# Fitting a nanobody to a helicase surface

The surface we are covering is a patch of loops and strands, with a little helix, where charged and nonpolar side chains lie close together. It belongs to a helicase from Eubacteriales, of which we may be seeing just one domain. Our binder is a nanobody of 119 residues.

Here is the target: MRGIVIDPGAKPELYRLPDTLQELQRFMGGYAQRCPIDNKFAALFYLPQAGQSLPTRHYNGRWFYGRLCLVGWRNARMTDLPMPLAEELLQKFTPVEVTP

And here is the starting nanobody: QVQLQESGGGLVQSGGSLRLSCAASRNILSLLVVGWYRQAPGNQRELVASIYRSGNTGYVDSVKGRFTISRDIAENTVYLQMNSLNPEDTAVYYCKGIEREGDRLLEYWGKGTQVTVSS

Predicted starting complex, target first:
Amino acid sequence: MRGIVIDPGAKPELYRLPDTLQELQRFMGGYAQRCPIDNKFAALFYLPQAGQSLPTRHYNGRWFYGRLCLVGWRNARMTDLPMPLAEELLQKFTPVEVTP
Amino acid sequence: QVQLQESGGGLVQSGGSLRLSCAASRNILSLLVVGWYRQAPGNQRELVASIYRSGNTGYVDSVKGRFTISRDIAENTVYLQMNSLNPEDTAVYYCKGIEREGDRLLEYWGKGTQVTVSS
């Protein structure tokens, strides 16, 4: 499944991600939750327990920590991230964020 | 595997200063981020400050304006300058590094250095 991985201190990278939530959680290193983003055809997955780790990005007024994944989202399911949207999101998350 | 070694801890009076060092066994630019944590007895480790590979820095509110994180790339060392210390800063200070290896994030911890601030 085409998606994006964003690690603390790293630029976002286009990635072949697992296409089940169970496998995606293993790739991310823990229980993952979905955060809706400004495009309904994509979703941000994050680790809610990573708040004691290192900060990764600020988005929509909140800080996210640890490994983040962006995937396509349709009909309440993970999908391939469409390439035009992937290119937009790669640019949007390219700046490495600093903590507040 | 990266080894991290802290030094520079000790006993200091309230209002004093200390500089901690975290020496890395390999090029520190192989690490995506290096952070300083501290742990007082009976408490969880807490993040204090971080420096990203890009050079950008971050601090928790309790140390902003008093602590400065920096690095010397040529010496493979990250520093924590601690000013205006108070007894609440008493803890073991650890450095942590994060490296990406393939699909995995690897975490490395130093052994820690004791900082004791007397009144």

Residues are numbered sequentially along each chain, without an antibody numbering scheme. Every structure and outcome we discuss is computed, not measured. Each design is made from, and compared with, the best so far, which we call the parent sequence.

## R to N at position 100

We begin in CDR3, where R to N makes a far poorer predicted binder. The arginine forms salt bridges with target D7 and E13, despite the like charge of target R67 nearby. Asparagine is shorter and neutral, and with it no reliable binding pose emerges.

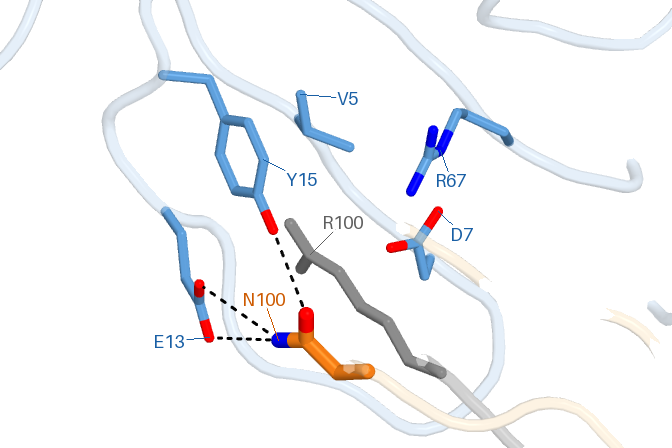
R to N at position 100 near target D7, E13 and R67, with the old side chain gray, the new one orange and target residues blue. These views use one predicted model apiece and draw its polar contacts as dashes; the discussion ignores those that don't recur across predictions.

## N to Y at position 56 and Y to A at position 59

Together, these CDR2 substitutions leave predicted affinity about the same. Binder N56 rests against target V98, whereas tyrosine lies against target V96, perhaps an even trade. Position 59 only grazes the target with either side chain. We keep the parent sequence.

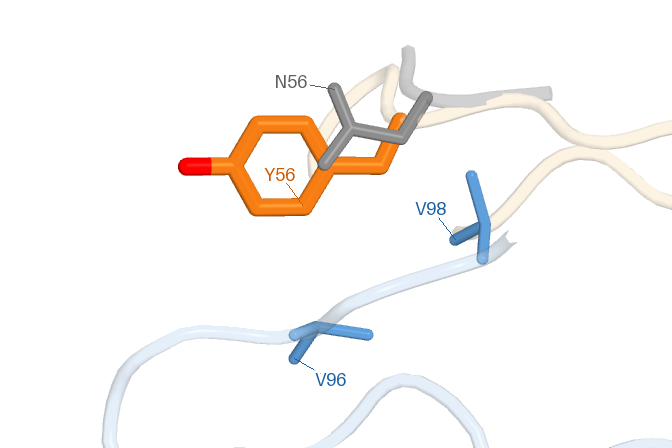
N to Y at position 56, with target V96 and V98.

## L to N at position 32 and Y to W at position 52

The predicted effect of this pair is positive. In CDR1, leucine's contact with target A10 gives way to a hydrogen bond from asparagine to the backbone of target P8. In CDR2, tryptophan keeps tyrosine's packing against target G9, V96 and V98, but loses its hydrogen bond to the backbone of target P55. We cannot divide the credit, and both substitutions enter the parent sequence.

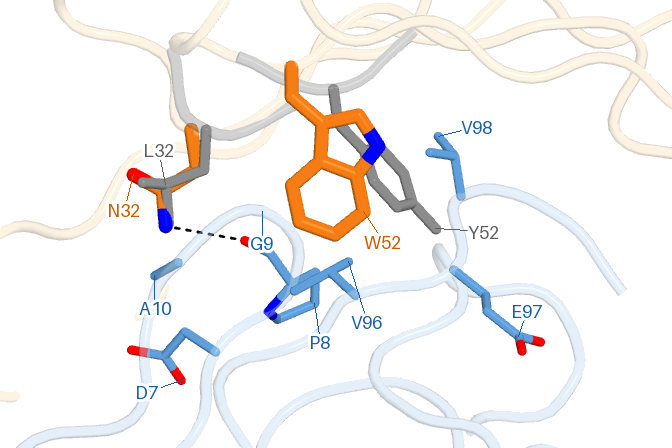
L to N at position 32 and Y to W at position 52, with target P8, G9, A10, V96 and V98.

## G to Y at position 58 and R to F at position 100

Predicted affinity falls sharply with these substitutions, and the model cannot place the nanobody with confidence. Binder G58, in CDR2, hardly meets the target. Binder R100 now contacts target Y15 as well as the acidic pair. Phenylalanine cannot form salt bridges, a likely cause, though the new tyrosine may contribute.

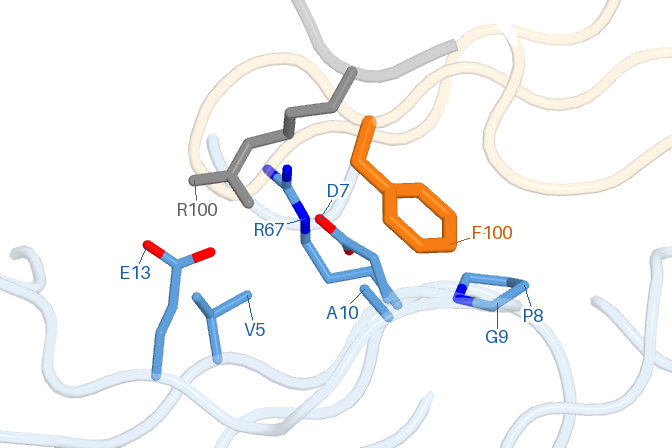
R to F at position 100, laid onto the parent sequence's pose, with target D7, E13 and R67.

## R to K at position 100

Even this conservative substitution is predicted to be very harmful. Lysine keeps the positive charge, yet yields no dependable pose. Presumably target D7 and E13 need the reach and the flat, hydrogen-bonding guanidinium group of arginine.

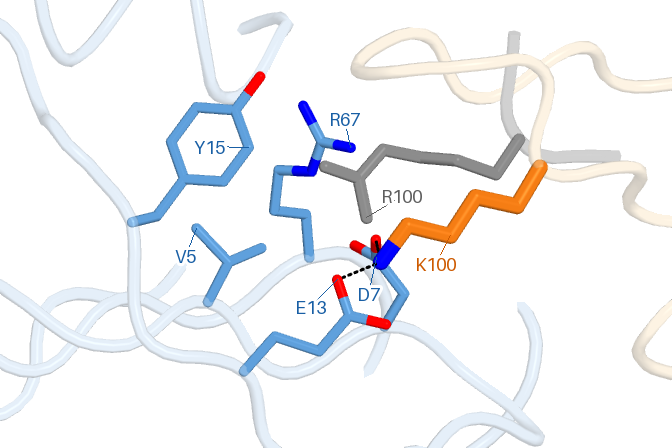
R to K at position 100, with target D7, E13 and Y15.

## D to F at position 103

With phenylalanine at this CDR3 position, predicted affinity falls. The ring retains aspartate's packing against target Y15 and F27 and the backbone hydrogen bond to target R67, and adds contact with target V5. But the hydrogen bond to Y15 goes, as do those from binder N32 and R100. The extra nonpolar contact apparently does not repay those losses.

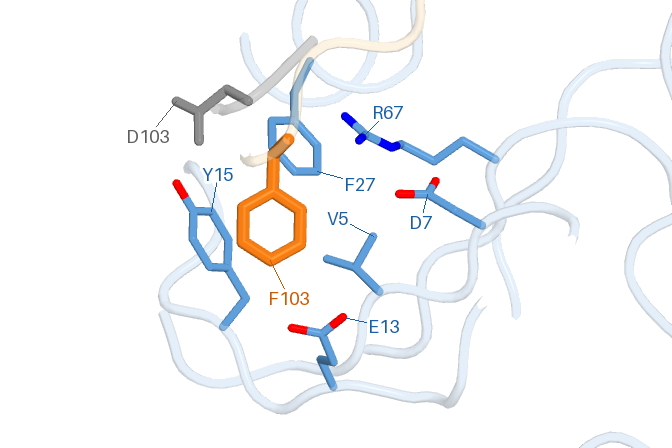
D to F at position 103, with target V5, Y15, F27 and R67.

## R to M at position 100

Methionine here gives a much poorer predicted binder, with no convincing pose. It is long and flexible like arginine, but has no charge to offer target D7 and E13, so length alone seems insufficient.

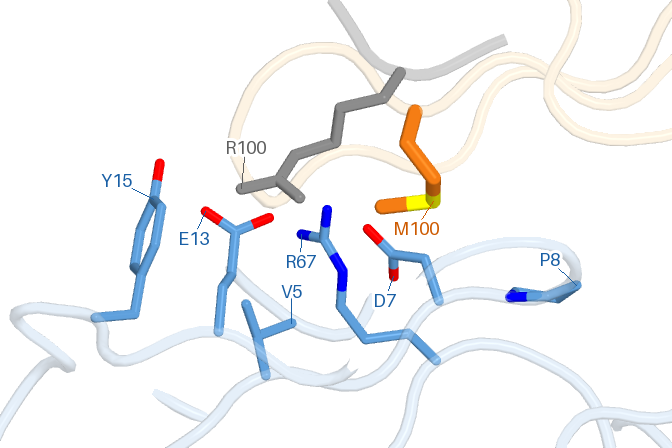
R to M at position 100, laid onto the parent sequence's pose, with target D7, E13 and Y15.

## R to I at position 100

For isoleucine, the predicted effect is strongly negative. A short, branched hydrocarbon cannot replace arginine's salt bridges, which probably explains why the nanobody's placement becomes uncertain.

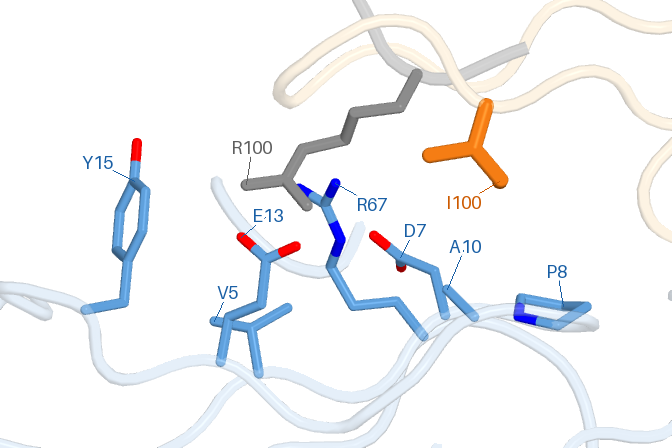
R to I at position 100, with target D7, E13 and Y15.

## S to W at position 50

This CDR2 substitution makes a far better predicted binder. Serine only brushes target V98 and T99, while tryptophan packs against target P55 and W63. Neighboring binder W52 now meets both too, and hydrogen-bonds to the P55 backbone. Aromatic rings sit well against proline and one another, so this cluster plausibly outweighs some lost contact with target Y15. We carry W50 forward.

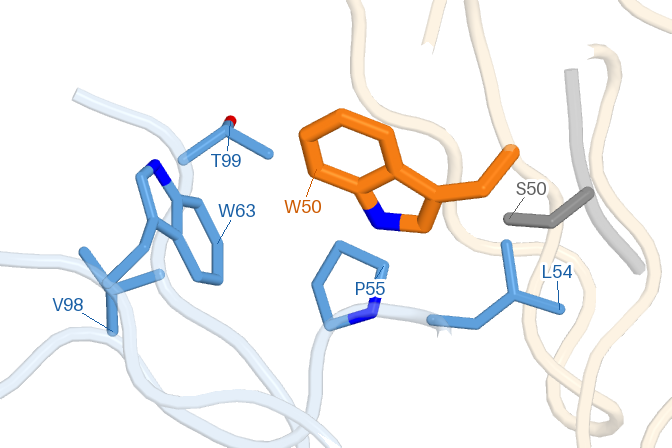
S to W at position 50, with target L54, P55 and W63.

## W to D at position 50

Predicted affinity drops steeply with aspartate, and no trustworthy pose remains. We have removed the ring lying against target P55 and W63 and put a charge beside nonpolar surface, probably a costly combination.

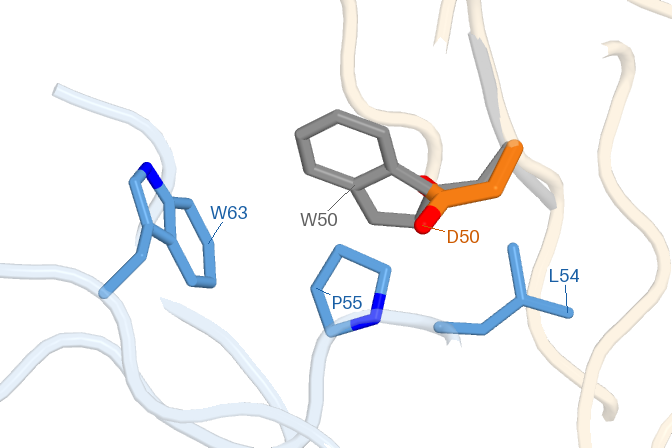
W to D at position 50, laid onto the parent sequence's pose, with target L54, P55 and W63.

## N to T at position 56 and K to W at position 96

These substitutions are predicted to be very harmful together. In the parent sequence, binder N56 hydrogen-bonds to target E97, while binder K96, in CDR3, hydrogen-bonds to the backbone of target Q52 and leans on target L54. The new design has no reliable pose, and we cannot say which substitution is responsible.

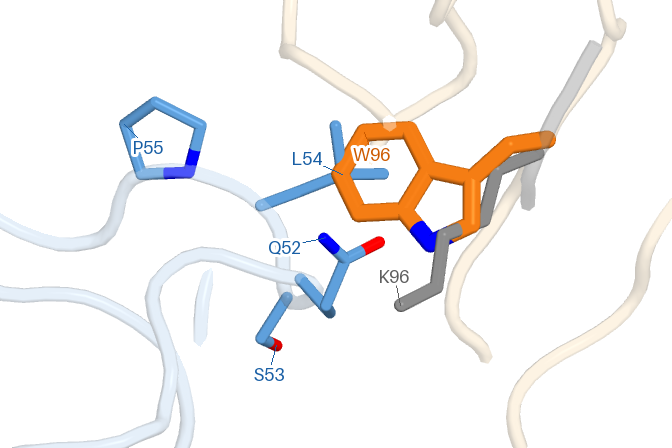
K to W at position 96, laid onto the parent sequence's pose, with target Q52, S53 and L54.

## R to Q at position 100 and R to Q at position 104

Two glutamines in CDR3 make a far poorer predicted binder, whose placement is unresolved. Binder R104 scarcely reaches target R67, so suspicion falls on the lost salt bridges of binder R100, although this design does not separate the two.

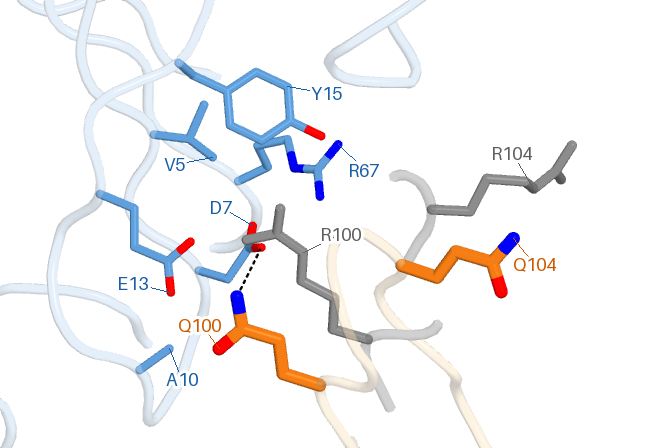
R to Q at positions 100 and 104, with target D7, E13 and R67.

## V to A at position 33

Predicted affinity rises with this CDR1 substitution. Valine touches target P8 and L54; alanine keeps only L54, and binder K96 loses its contact with that leucine. These losses do not explain the gain, though a smaller side chain might ease crowding. A33 joins the parent sequence.

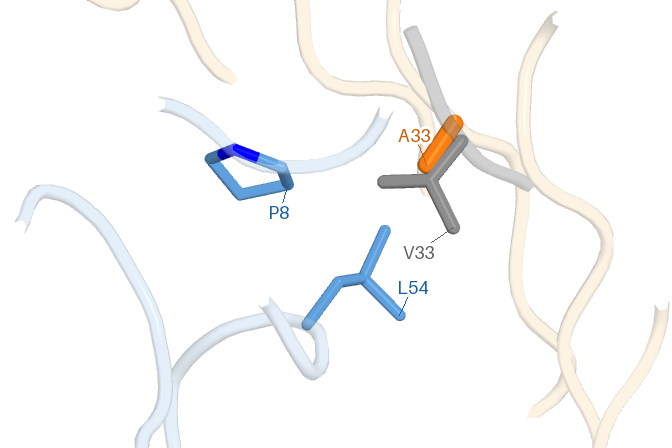
V to A at position 33, with target P8 and L54.

## W to L at position 52

The predicted effect of leucine here is strongly negative. It still reaches target G9 and V96, and adds V98, but gives up tryptophan's packing against target P55 and W63 and the hydrogen bond to the P55 backbone. Being nonpolar seems insufficient without the broad ring and its hydrogen-bond donor.

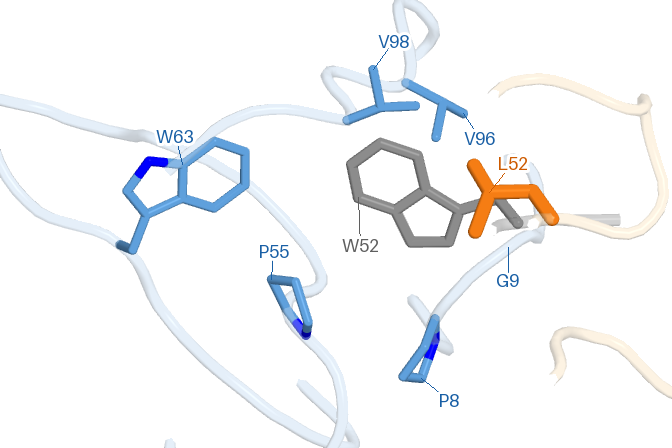
W to L at position 52, with target G9, P55, W63, V96 and V98.

## R to G at position 100 and D to I at position 103

This design is a much poorer predicted binder. Glycine makes no lasting target contact in place of the salt bridges. Isoleucine still touches target Y15 and keeps the backbone bond to target R67, but loses the hydrogen bond to Y15 and contact with target F27. Either substitution could contribute.

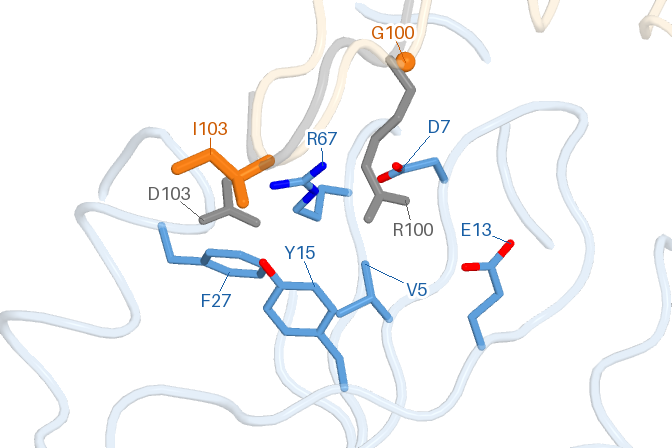
R to G at position 100 and D to I at position 103, with target D7, E13, Y15, F27 and R67.

## L to D at position 105

Aspartate at this CDR3 position is predicted to be very harmful, leaving no credible pose. Leucine packs against target D7 and R67. A carboxylate might in principle pair with R67, but it probably repels D7 and sacrifices the packing.

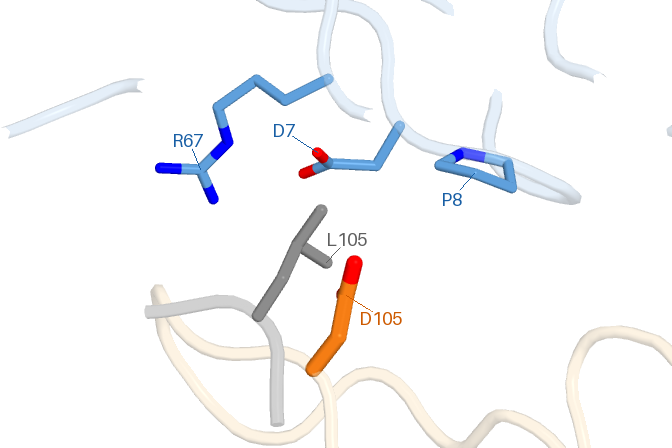
L to D at position 105, with target D7, P8 and R67.

## N to T at position 32

With threonine in this CDR1 position, predicted affinity falls. It preserves the hydrogen bond to the backbone of target P8 and adds packing against target G9, so the contacts do not account for the decline.

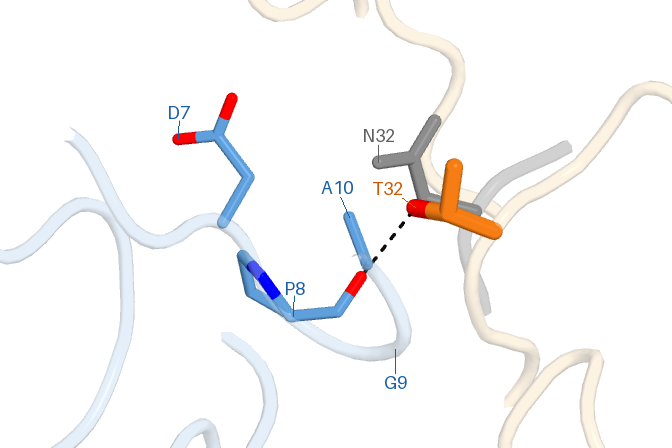
N to T at position 32, with target P8 and G9.

## R to Y at position 104

The predicted effect of this CDR3 substitution is negative. Both side chains only skim target R67, and the design gains contacts elsewhere, so the interface offers no clear explanation.

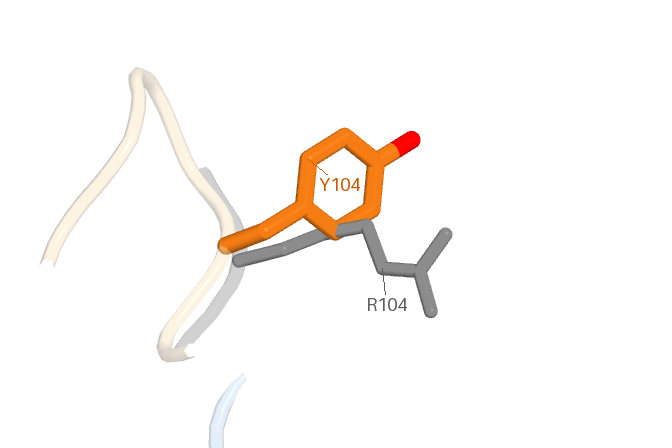
R to Y at position 104, with no target residue close enough to be drawn.

## G to D at position 35

Predicted affinity falls a long way with this CDR1 substitution. Glycine hardly touches target L54, whereas aspartate presses against it. Binder framework residues Y37 and L47 lose their hold on target S53, L54 and P55. A charged side chain in this nonpolar spot probably displaces that loop.

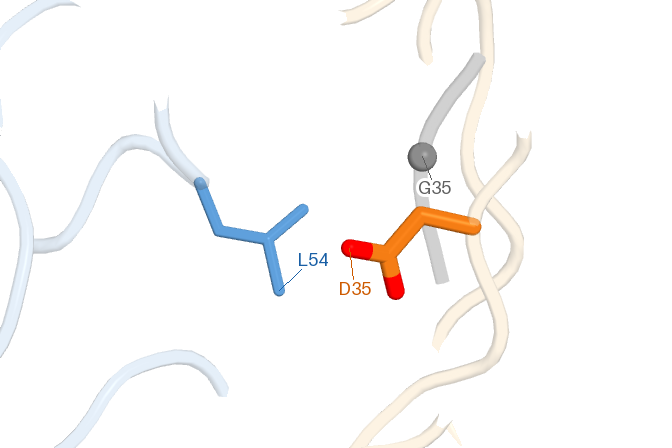
G to D at position 35, with target L54.

## What this target wants from a binder

Our best design carries L to N at position 32, V to A at position 33, S to W at position 50 and Y to W at position 52. It is a far better predicted binder than the start, with a confidently modelled interface.

Its sequence is: QVQLQESGGGLVQSGGSLRLSCAASRNILSLNAVGWYRQAPGNQRELVAWIWRSGNTGYVDSVKGRFTISRDIAENTVYLQMNSLNPEDTAVYYCKGIEREGDRLLEYWGKGTQVTVSS

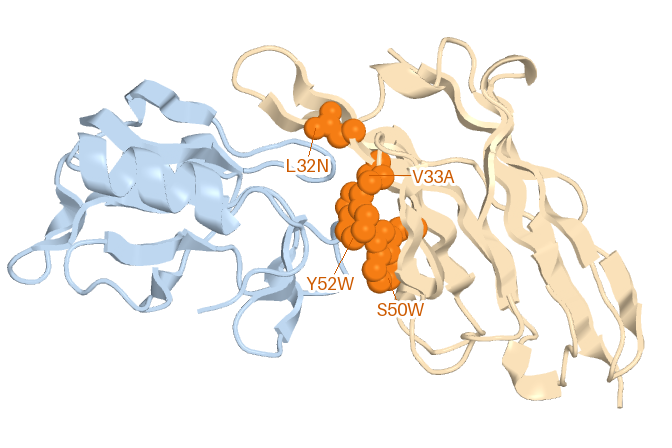
The final complex, with the target pale blue, the binder pale orange and side chains that differ from the start as orange spheres.

The predictions favor arginine at binder position 100, facing target D7 and E13; no replacement we have seen works, even lysine. Nearby, they prefer D103, hydrogen-bonded to target Y15, and L105 against target D7 and R67.

Against target P55 and W63, they favor tryptophans at binder positions 50 and 52. Beside target L54 they prefer small residues, A33 and G35, with binder Y37, L47, K96 and I98 also contacting that loop. At position 32, asparagine is preferred to threonine for meeting the backbone of target P8.

The predictions argue against aspartate at binder positions 35, 50 and 105, against trading W52 for leucine, and against assuming that added contacts make a better design.